Designing a nanobody against an archaeal arsenate reductase

How can one binder satisfy a surface where oily side chains, exposed backbone and charges of both signs lie close together? Burying carbon is generally favorable, but burying a polar group without a partner carries a cost. That is the problem posed by this site on an archaeal arsenate reductase (glutaredoxin).

Target sequence: MKYYHNPRCSKSRQGLEFIPSNCKIILYLKEDVSADDYASILQRYDGNVLDLLRNQELPAKGVNFNSYRIDELAEFLTQNPIVLQRPILDDGESIIIGRPVENISTHLNI

Starting nanobody: QVQLQESGGGLVQAGGSLRLSCAASGSLSGGVLEGWYRQAPGKQRELVAAIITNEYTAYANSVKGRFTISRDNAANTVYLQMNSLKPEDTAVYYCNVLVLVDPDDDAEYWGQGTQVTVSS

Residues are numbered sequentially along each chain, not by an antibody scheme. The structures, and every verdict on whether binding rises, falls or holds, come from computation rather than measurement.

At the start, the binder's CDR2 loop lies against the target's Leu16, Ile25 and Leu27, while CDR1 and CDR3 reach its Pro7 and Arg8. Each variant is built on and compared with the reference, the best design so far.

1. What is the predicted binding outcome of G31I with Y56F? A large improvement. In CDR2, Tyr56 hydrogen-bonds to the backbone of the target's Leu16 and Ile19. Phe56 gives up those bonds but packs more broadly, adding the target's Ile19 and Pro20 to Leu16, Ser21 and Ile25. Binder position 31, in CDR1, makes no steady contact either way, so the ring is the likelier cause, though this is not isolated. Both mutations enter the reference.

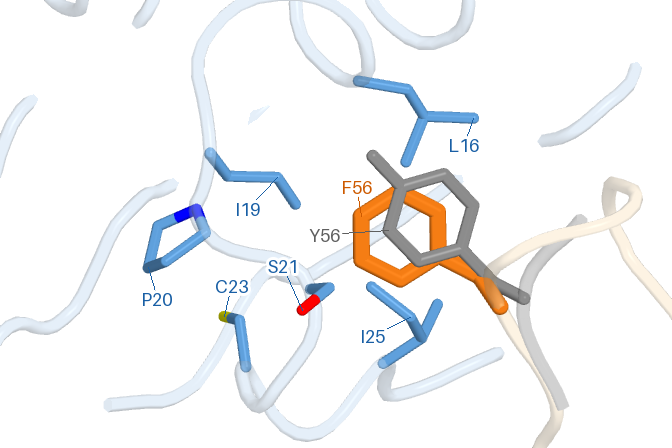
Y56F beside the target's Leu16, Ile19, Pro20, Ser21 and Ile25, with the old side chain gray, the new one orange and target residues blue. Here and below, any dashes link polar atoms that lie close in one sampled model; the discussion ignores those that don't recur across predictions.

2. Judge the variant with I52H and L100M: does predicted binding drop? Yes, sharply. In the reference, CDR2's Ile52 rests on the target's His5, Ile25 and Leu27, while CDR3's Leu100 only grazes its Arg13. The variant cannot be placed confidently, so its contacts are unknown. A polar ring may suit that largely oily patch poorly. Neither mutation is kept.

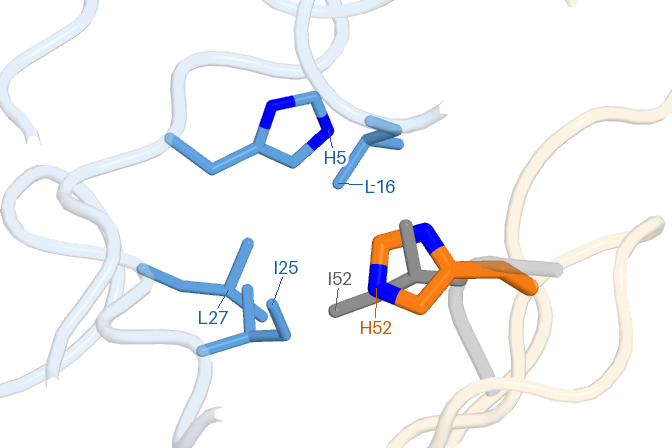
I52H laid onto the reference's pose, near the target's His5, Leu16, Ile25 and Leu27.

3. What would you expect T53S to do to binding, if anything? Probably nothing, as modelled. This CDR2 mutation removes a methyl group, and both threonine and serine merely brush the target's Leu16, so there seems little to lose. Elsewhere, the binder's Leu100 settles against the target's Arg13 and Phe56 slips off its Pro20. The reference stands.

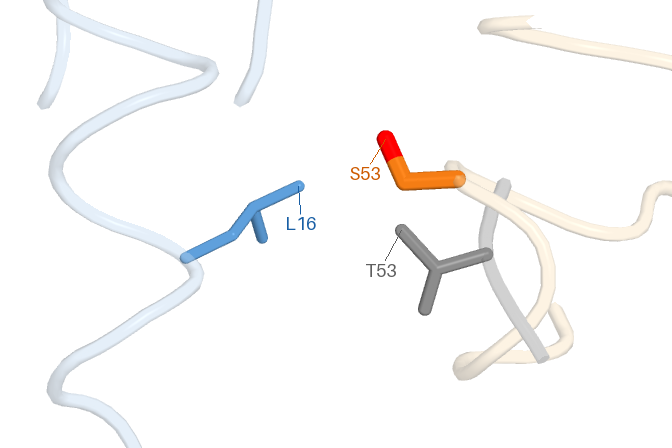
T53S beside the target's Leu16.

4. If you tried E55R with L98F, what would you anticipate? A decline in predicted binding. CDR2's Glu55 hardly reaches the target's Ser21, whereas Arg55 forms a salt bridge with its Glu17. In CDR3, Phe98 adds the target's Pro7 to leucine's contact with Arg8. However, the binder's Asp106 stops packing on that Arg8, and Phe56 loses the target's Pro20. The larger ring may unsettle its neighbors. The pair is dropped.

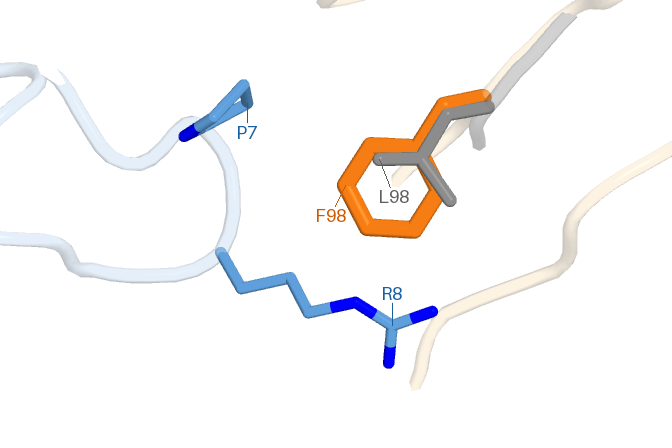
L98F beside the target's Pro7 and Arg8.

5. How does E55R with A58Y come out? Binding is predicted to improve. Here Arg55 hydrogen-bonds to the backbone of the target's Leu16 and Ile19, where the original Tyr56 bonded. Also in CDR2, Tyr58 extends alanine's contact with the target's Leu27 to Glu31. Either gain could be responsible, but the contrast with the previous variant shows that the partner mutation matters. Both join the reference.

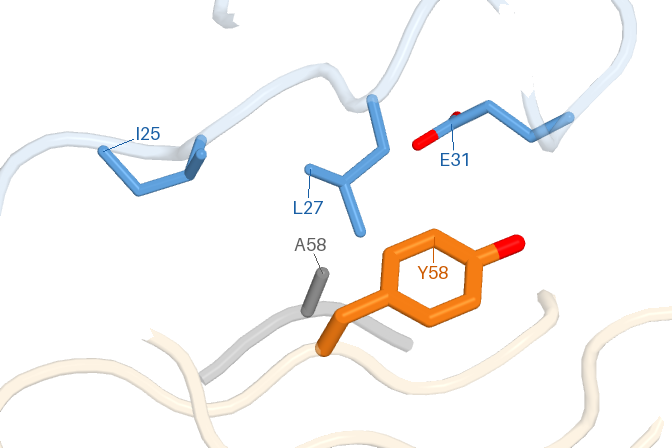
A58Y beside the target's Ile25, Leu27 and Glu31.

6. Does predicted binding fall with L33I and Y58R? No, it holds steady. In CDR1, Ile33 keeps leucine's contacts with the target's Pro7 and Lys30 and adds Leu27. Arg58 still packs on that Leu27, forms a salt bridge with the target's Glu31 and bonds to its Ile25 backbone, but also lies against its positively charged Lys24. Attraction and repulsion may cancel. The reference is unchanged.

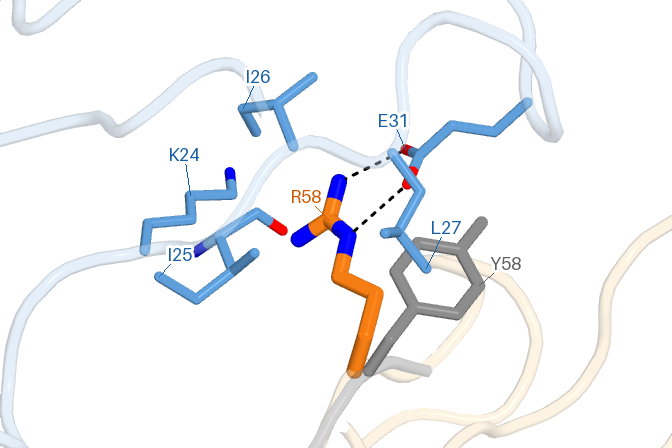
Y58R among the target's Lys24, Ile25, Leu27 and Glu31.

7. What should F56M with E108Y do to the strength of binding? Weaken it greatly, the prediction says. The variant replaces both the ring lying across the target's Leu16, Ile19, Pro20, Ser21 and Ile25 and the CDR3 glutamate that pairs with its Arg8. No reliable arrangement of the complex emerges, and the blame cannot be divided. Both are discarded.

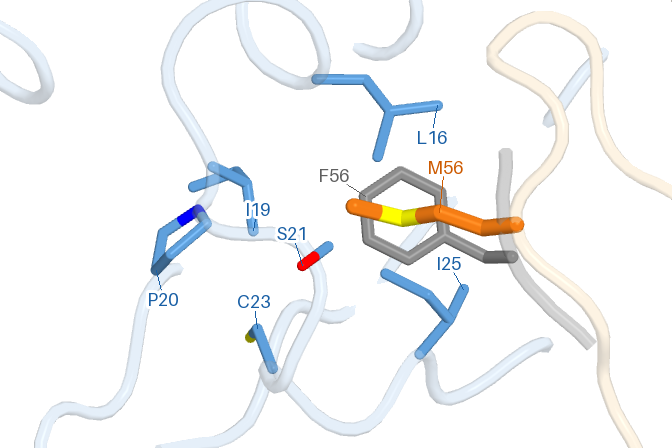
F56M near the target's Leu16, Ile19, Pro20, Ser21 and Ile25.

8. Suppose you tried F56L alone: what would you anticipate? A decline in computed binding. Leu56 retains most of phenylalanine's partners but misses the target's Pro20. The binder's Ile52 also loses the target's Leu27, and Leu100 its Arg13. Oiliness alone seems insufficient, and a broad, flat ring probably covers this patch better. Phe56 stays.

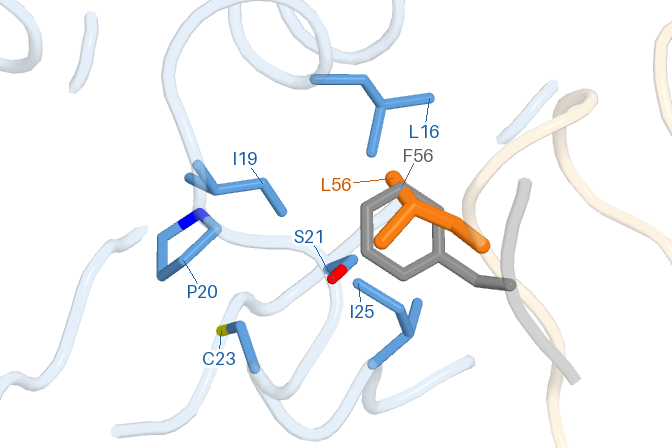
F56L against the target's Leu16, Ile19, Pro20, Ser21 and Ile25.

9. What is the predicted outcome of D106V? An improvement. In CDR3, Asp106 packs on the target's Arg8 and forms a salt bridge with it. Val106 keeps the packing and hydrogen-bonds to Arg8 through its own backbone. The binder's Pro103 gains a backbone bond to the target's Arg13, while Leu33 gains its Leu27 and Leu98 its Pro7. A better-seated loop apparently outweighs the lost charge pair. Val106 enters the reference.

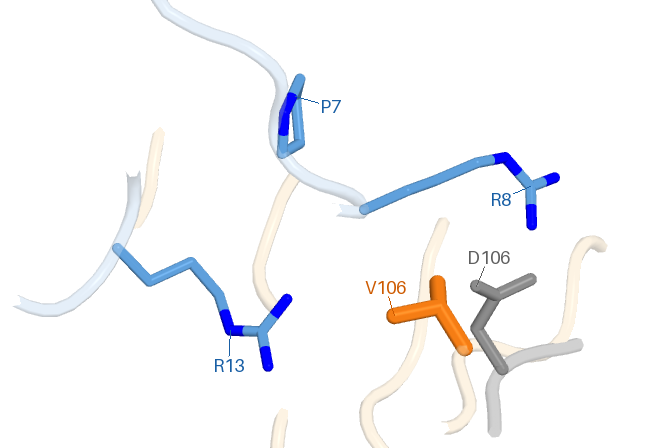
D106V near the target's Pro7, Arg8 and Arg13.

10. Judge the I52L variant: does modelled binding drop? Yes, it does. Leucine touches the target's Ile25 and Leu27 just as isoleucine does, but the contacts that the binder's Leu33, Leu98 and Pro103 have just gained all disappear. Moving the side chain's branch point may subtly shift how the whole nanobody sits. Ile52 stays.

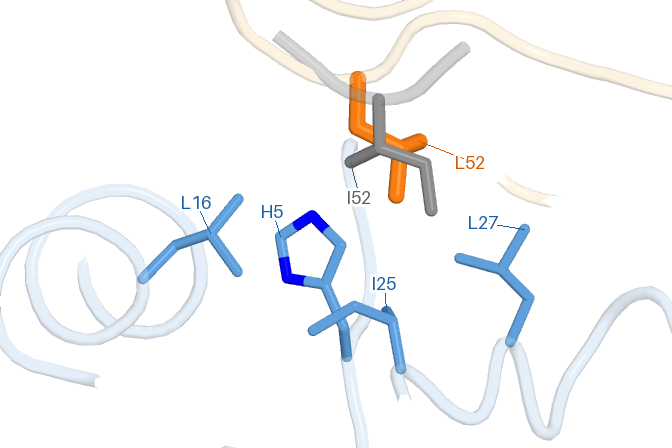
I52L near the target's His5, Leu16, Ile25 and Leu27.

11. What effect, if any, would you expect from L98Q? Probably much weaker binding, as computed. Leu98 packs on the target's Pro7, whereas glutamine only skims Pro7, Arg8 and Lys30. The binder's Leu33 loses that proline too. A proline ring offers a carbon surface and no hydrogen-bond donor, which plausibly makes it a poor neighbor for an amide. Leu98 stays.

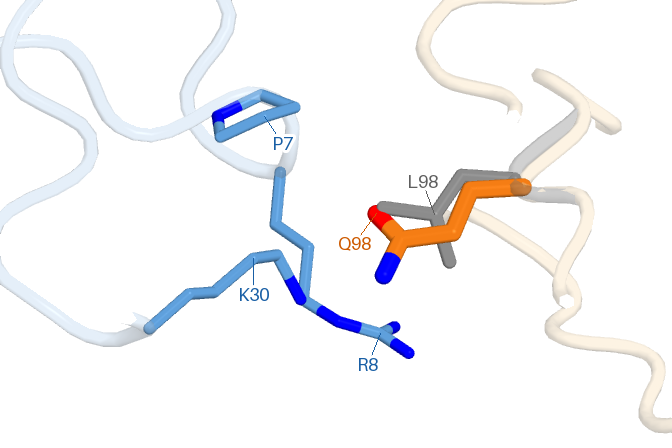
L98Q near the target's Pro7, Arg8 and Lys30.

12. If you combined I52D and L100T, what would you anticipate? A steep decline in predicted binding. Asp52 abandons the target's Ile25 and Leu27 and scarcely reaches Leu16, while the binder's Leu33 loses the target's Leu27 and Lys30. Thr100, like leucine, only grazes the target's Arg13. The charge beside an oily patch is therefore the likelier culprit. Neither mutation is kept.

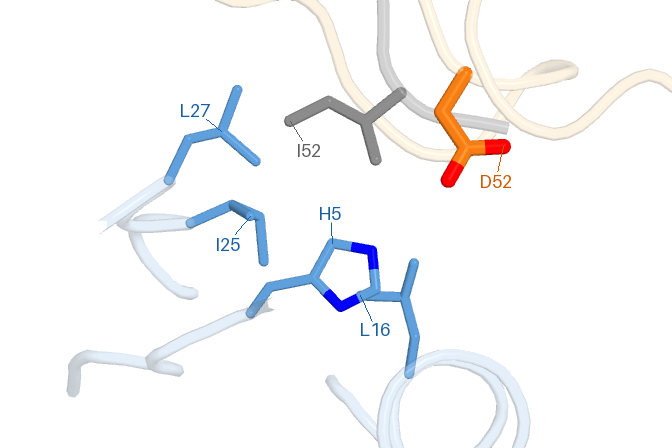
I52D near the target's His5, Leu16, Ile25 and Leu27.

13. What comes of Y58M with L100E? No meaningful shift in predicted binding. Met58 trades tyrosine's packing on the target's Leu27 and Glu31 for glancing contact. Glu100 goes the other way, packing on the target's Arg13 and forming a salt bridge with it. The loss and gain may offset each other, or both may be small. The reference stands.

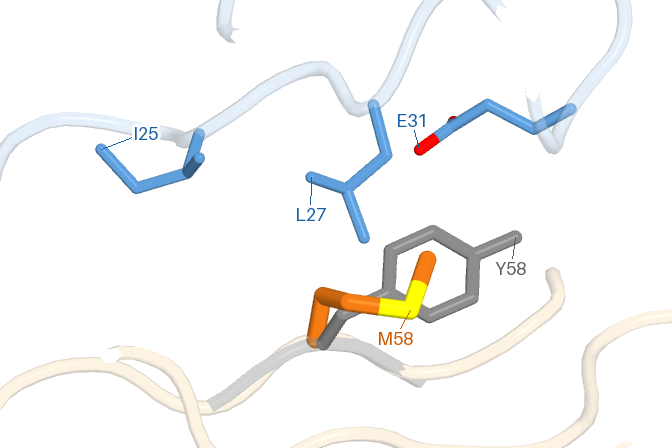
Y58M near the target's Ile25, Leu27 and Glu31.

14. Consider L33A with F56Y: does predicted binding drop? Yes, a long way. Ala33 keeps the target's Pro7 but loses Leu27 and Lys30, and the binder's framework residues Tyr37 and Leu47 also let go of that lysine. Tyr56 bonds to the target's Ile19 backbone but stops packing on Ile19 and Pro20, while Arg55 loses its bond to the target's Leu16. Both mutations plausibly hurt, and neither is kept.

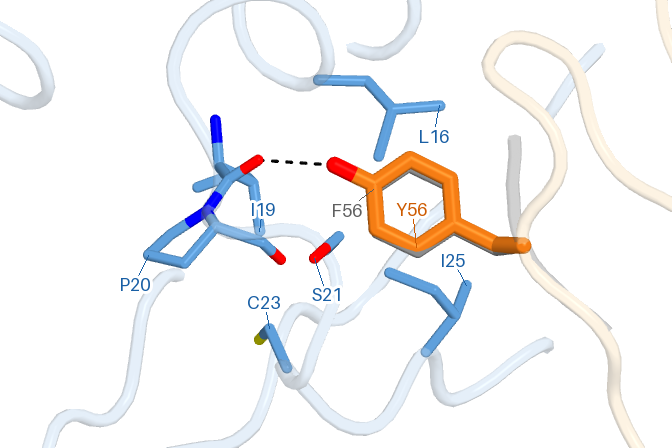
F56Y against the target's Leu16, Ile19, Pro20, Ser21 and Ile25.

15. What would you expect L33M to do, if anything? Probably nothing to binding, as modelled. Methionine preserves leucine's packing on the target's Pro7 and Leu27, giving up only Lys30. This position seems to accept different shapes of similarly sized nonpolar side chain. The reference keeps Leu33.

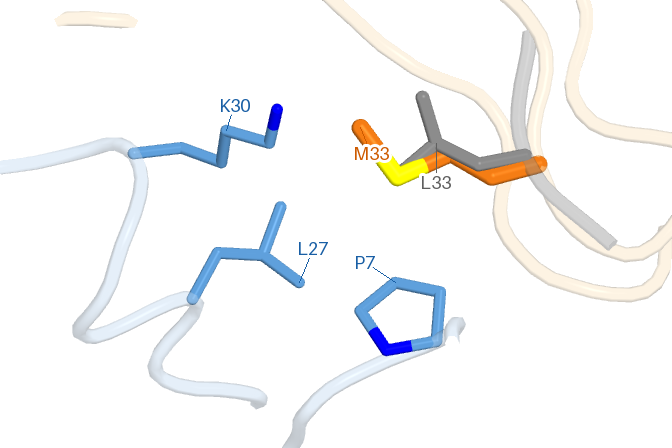
L33M near the target's Pro7, Leu27 and Lys30.

16. Were you to try L33G with I52V, what would you anticipate? A large decline in computed binding. Val52 still packs on the target's Ile25 and Leu27, but Gly33 makes no lasting contact, and the binder's Tyr37 and Leu47 again release the target's Lys30. The resemblance to the L33A variant points to missing bulk at 33, although valine may contribute. Both are discarded.

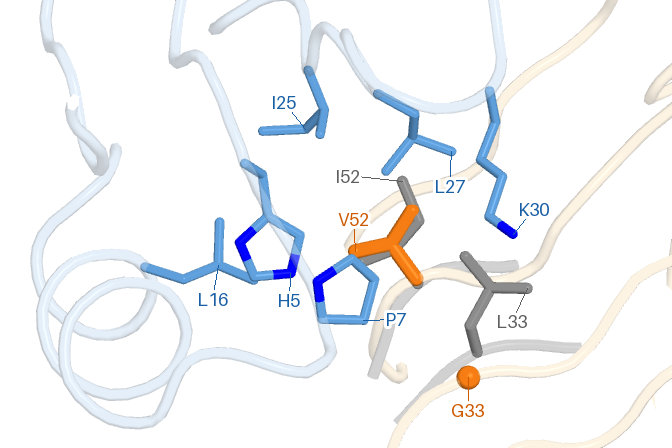
I52V and L33G near the target's Pro7, Ile25, Leu27 and Lys30.

17. What is the binding outcome of T53S with L100A? A predicted improvement. Ser53 loosens threonine's contact with the target's Leu16, and Ala100, like leucine, barely meets its Arg13. The binder's Val32 gains the target's Pro7, but Leu98 loses it and Leu33 loses the target's Leu27. These contacts do not explain the gain. T53S alone was neutral in an earlier reference, which tentatively points to L100A. Both are carried forward.

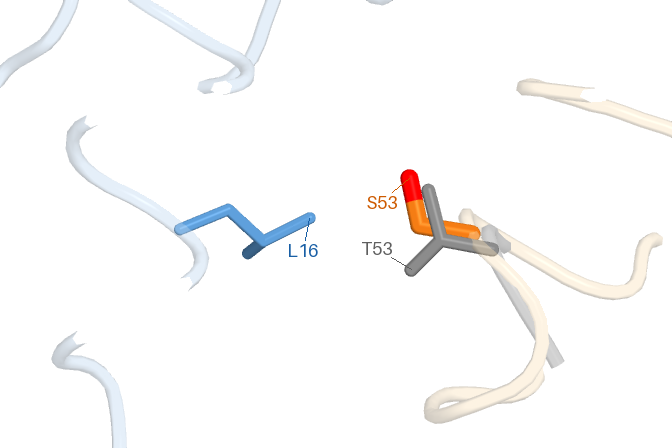
T53S next to the target's Leu16.

18. Judge the F56A variant: does predicted binding drop? Yes, it falls. Phenylalanine spans the target's Leu16, Ile19, Pro20, Ser21 and Ile25, while alanine only just reaches Ile25. The binder's Arg55 now packs on that Leu16, but apparently cannot make up for the missing ring. Phe56 stays.

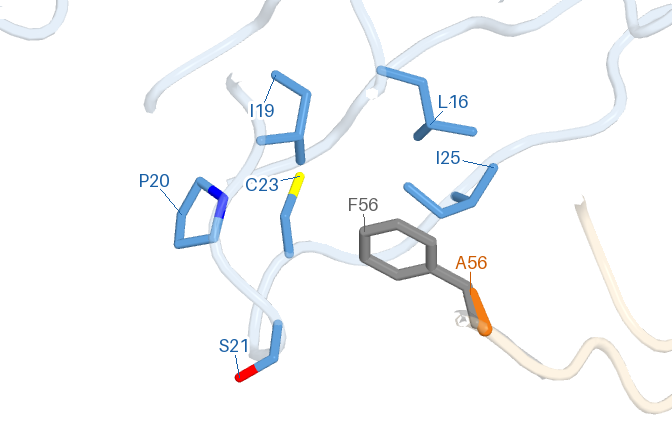
F56A near the target's Leu16, Ile19, Pro20, Ser21 and Ile25.

The best design overall is variant 17, carrying G31I, T53S, E55R, Y56F, A58Y, L100A and D106V. Its interface is modelled with confidence, and it is predicted to bind far better than the starting nanobody.

Final sequence: QVQLQESGGGLVQAGGSLRLSCAASGSLSGIVLEGWYRQAPGKQRELVAAIISNRFTYYANSVKGRFTISRDNAANTVYLQMNSLKPEDTAVYYCNVLVAVDPDDVAEYWGQGTQVTVSS

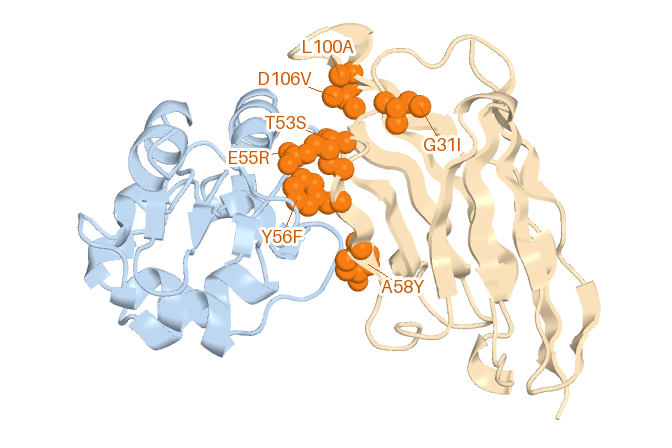
The whole final complex, with the target pale blue, the binder pale orange and side chains that differ from the start as orange spheres.

So what does this target want from a binder? The predictions favor a nonpolar core: phenylalanine at 56 over the target's patch from Leu16 to Ile25, isoleucine at 52 on its Ile25 and Leu27, leucine or a similarly sized oily residue at 33 on its Pro7, and leucine at 98 beside its Pro7 and Arg8.

Around that core, they favor Arg55 bonding to the target's backbone together with Tyr58 on its Leu27 and Glu31. Valine is preferred to aspartate at 106, while the binder's Glu108 retains a salt bridge to the target's Arg8. Positions 53, 58 and 100 appear more forgiving, with Ser53 and Ala100 favored as a pair.

The predictions argue against losing the ring at 56, putting glutamine at 98 or even swapping in leucine at 52. Less certainly, since these came in paired mutations, they disfavor polar residues at 52, tiny ones at 33 and an aromatic ring at 98. No variant that adds a salt bridge improves predicted binding, so a close fit appears to matter more here than extra charge pairs.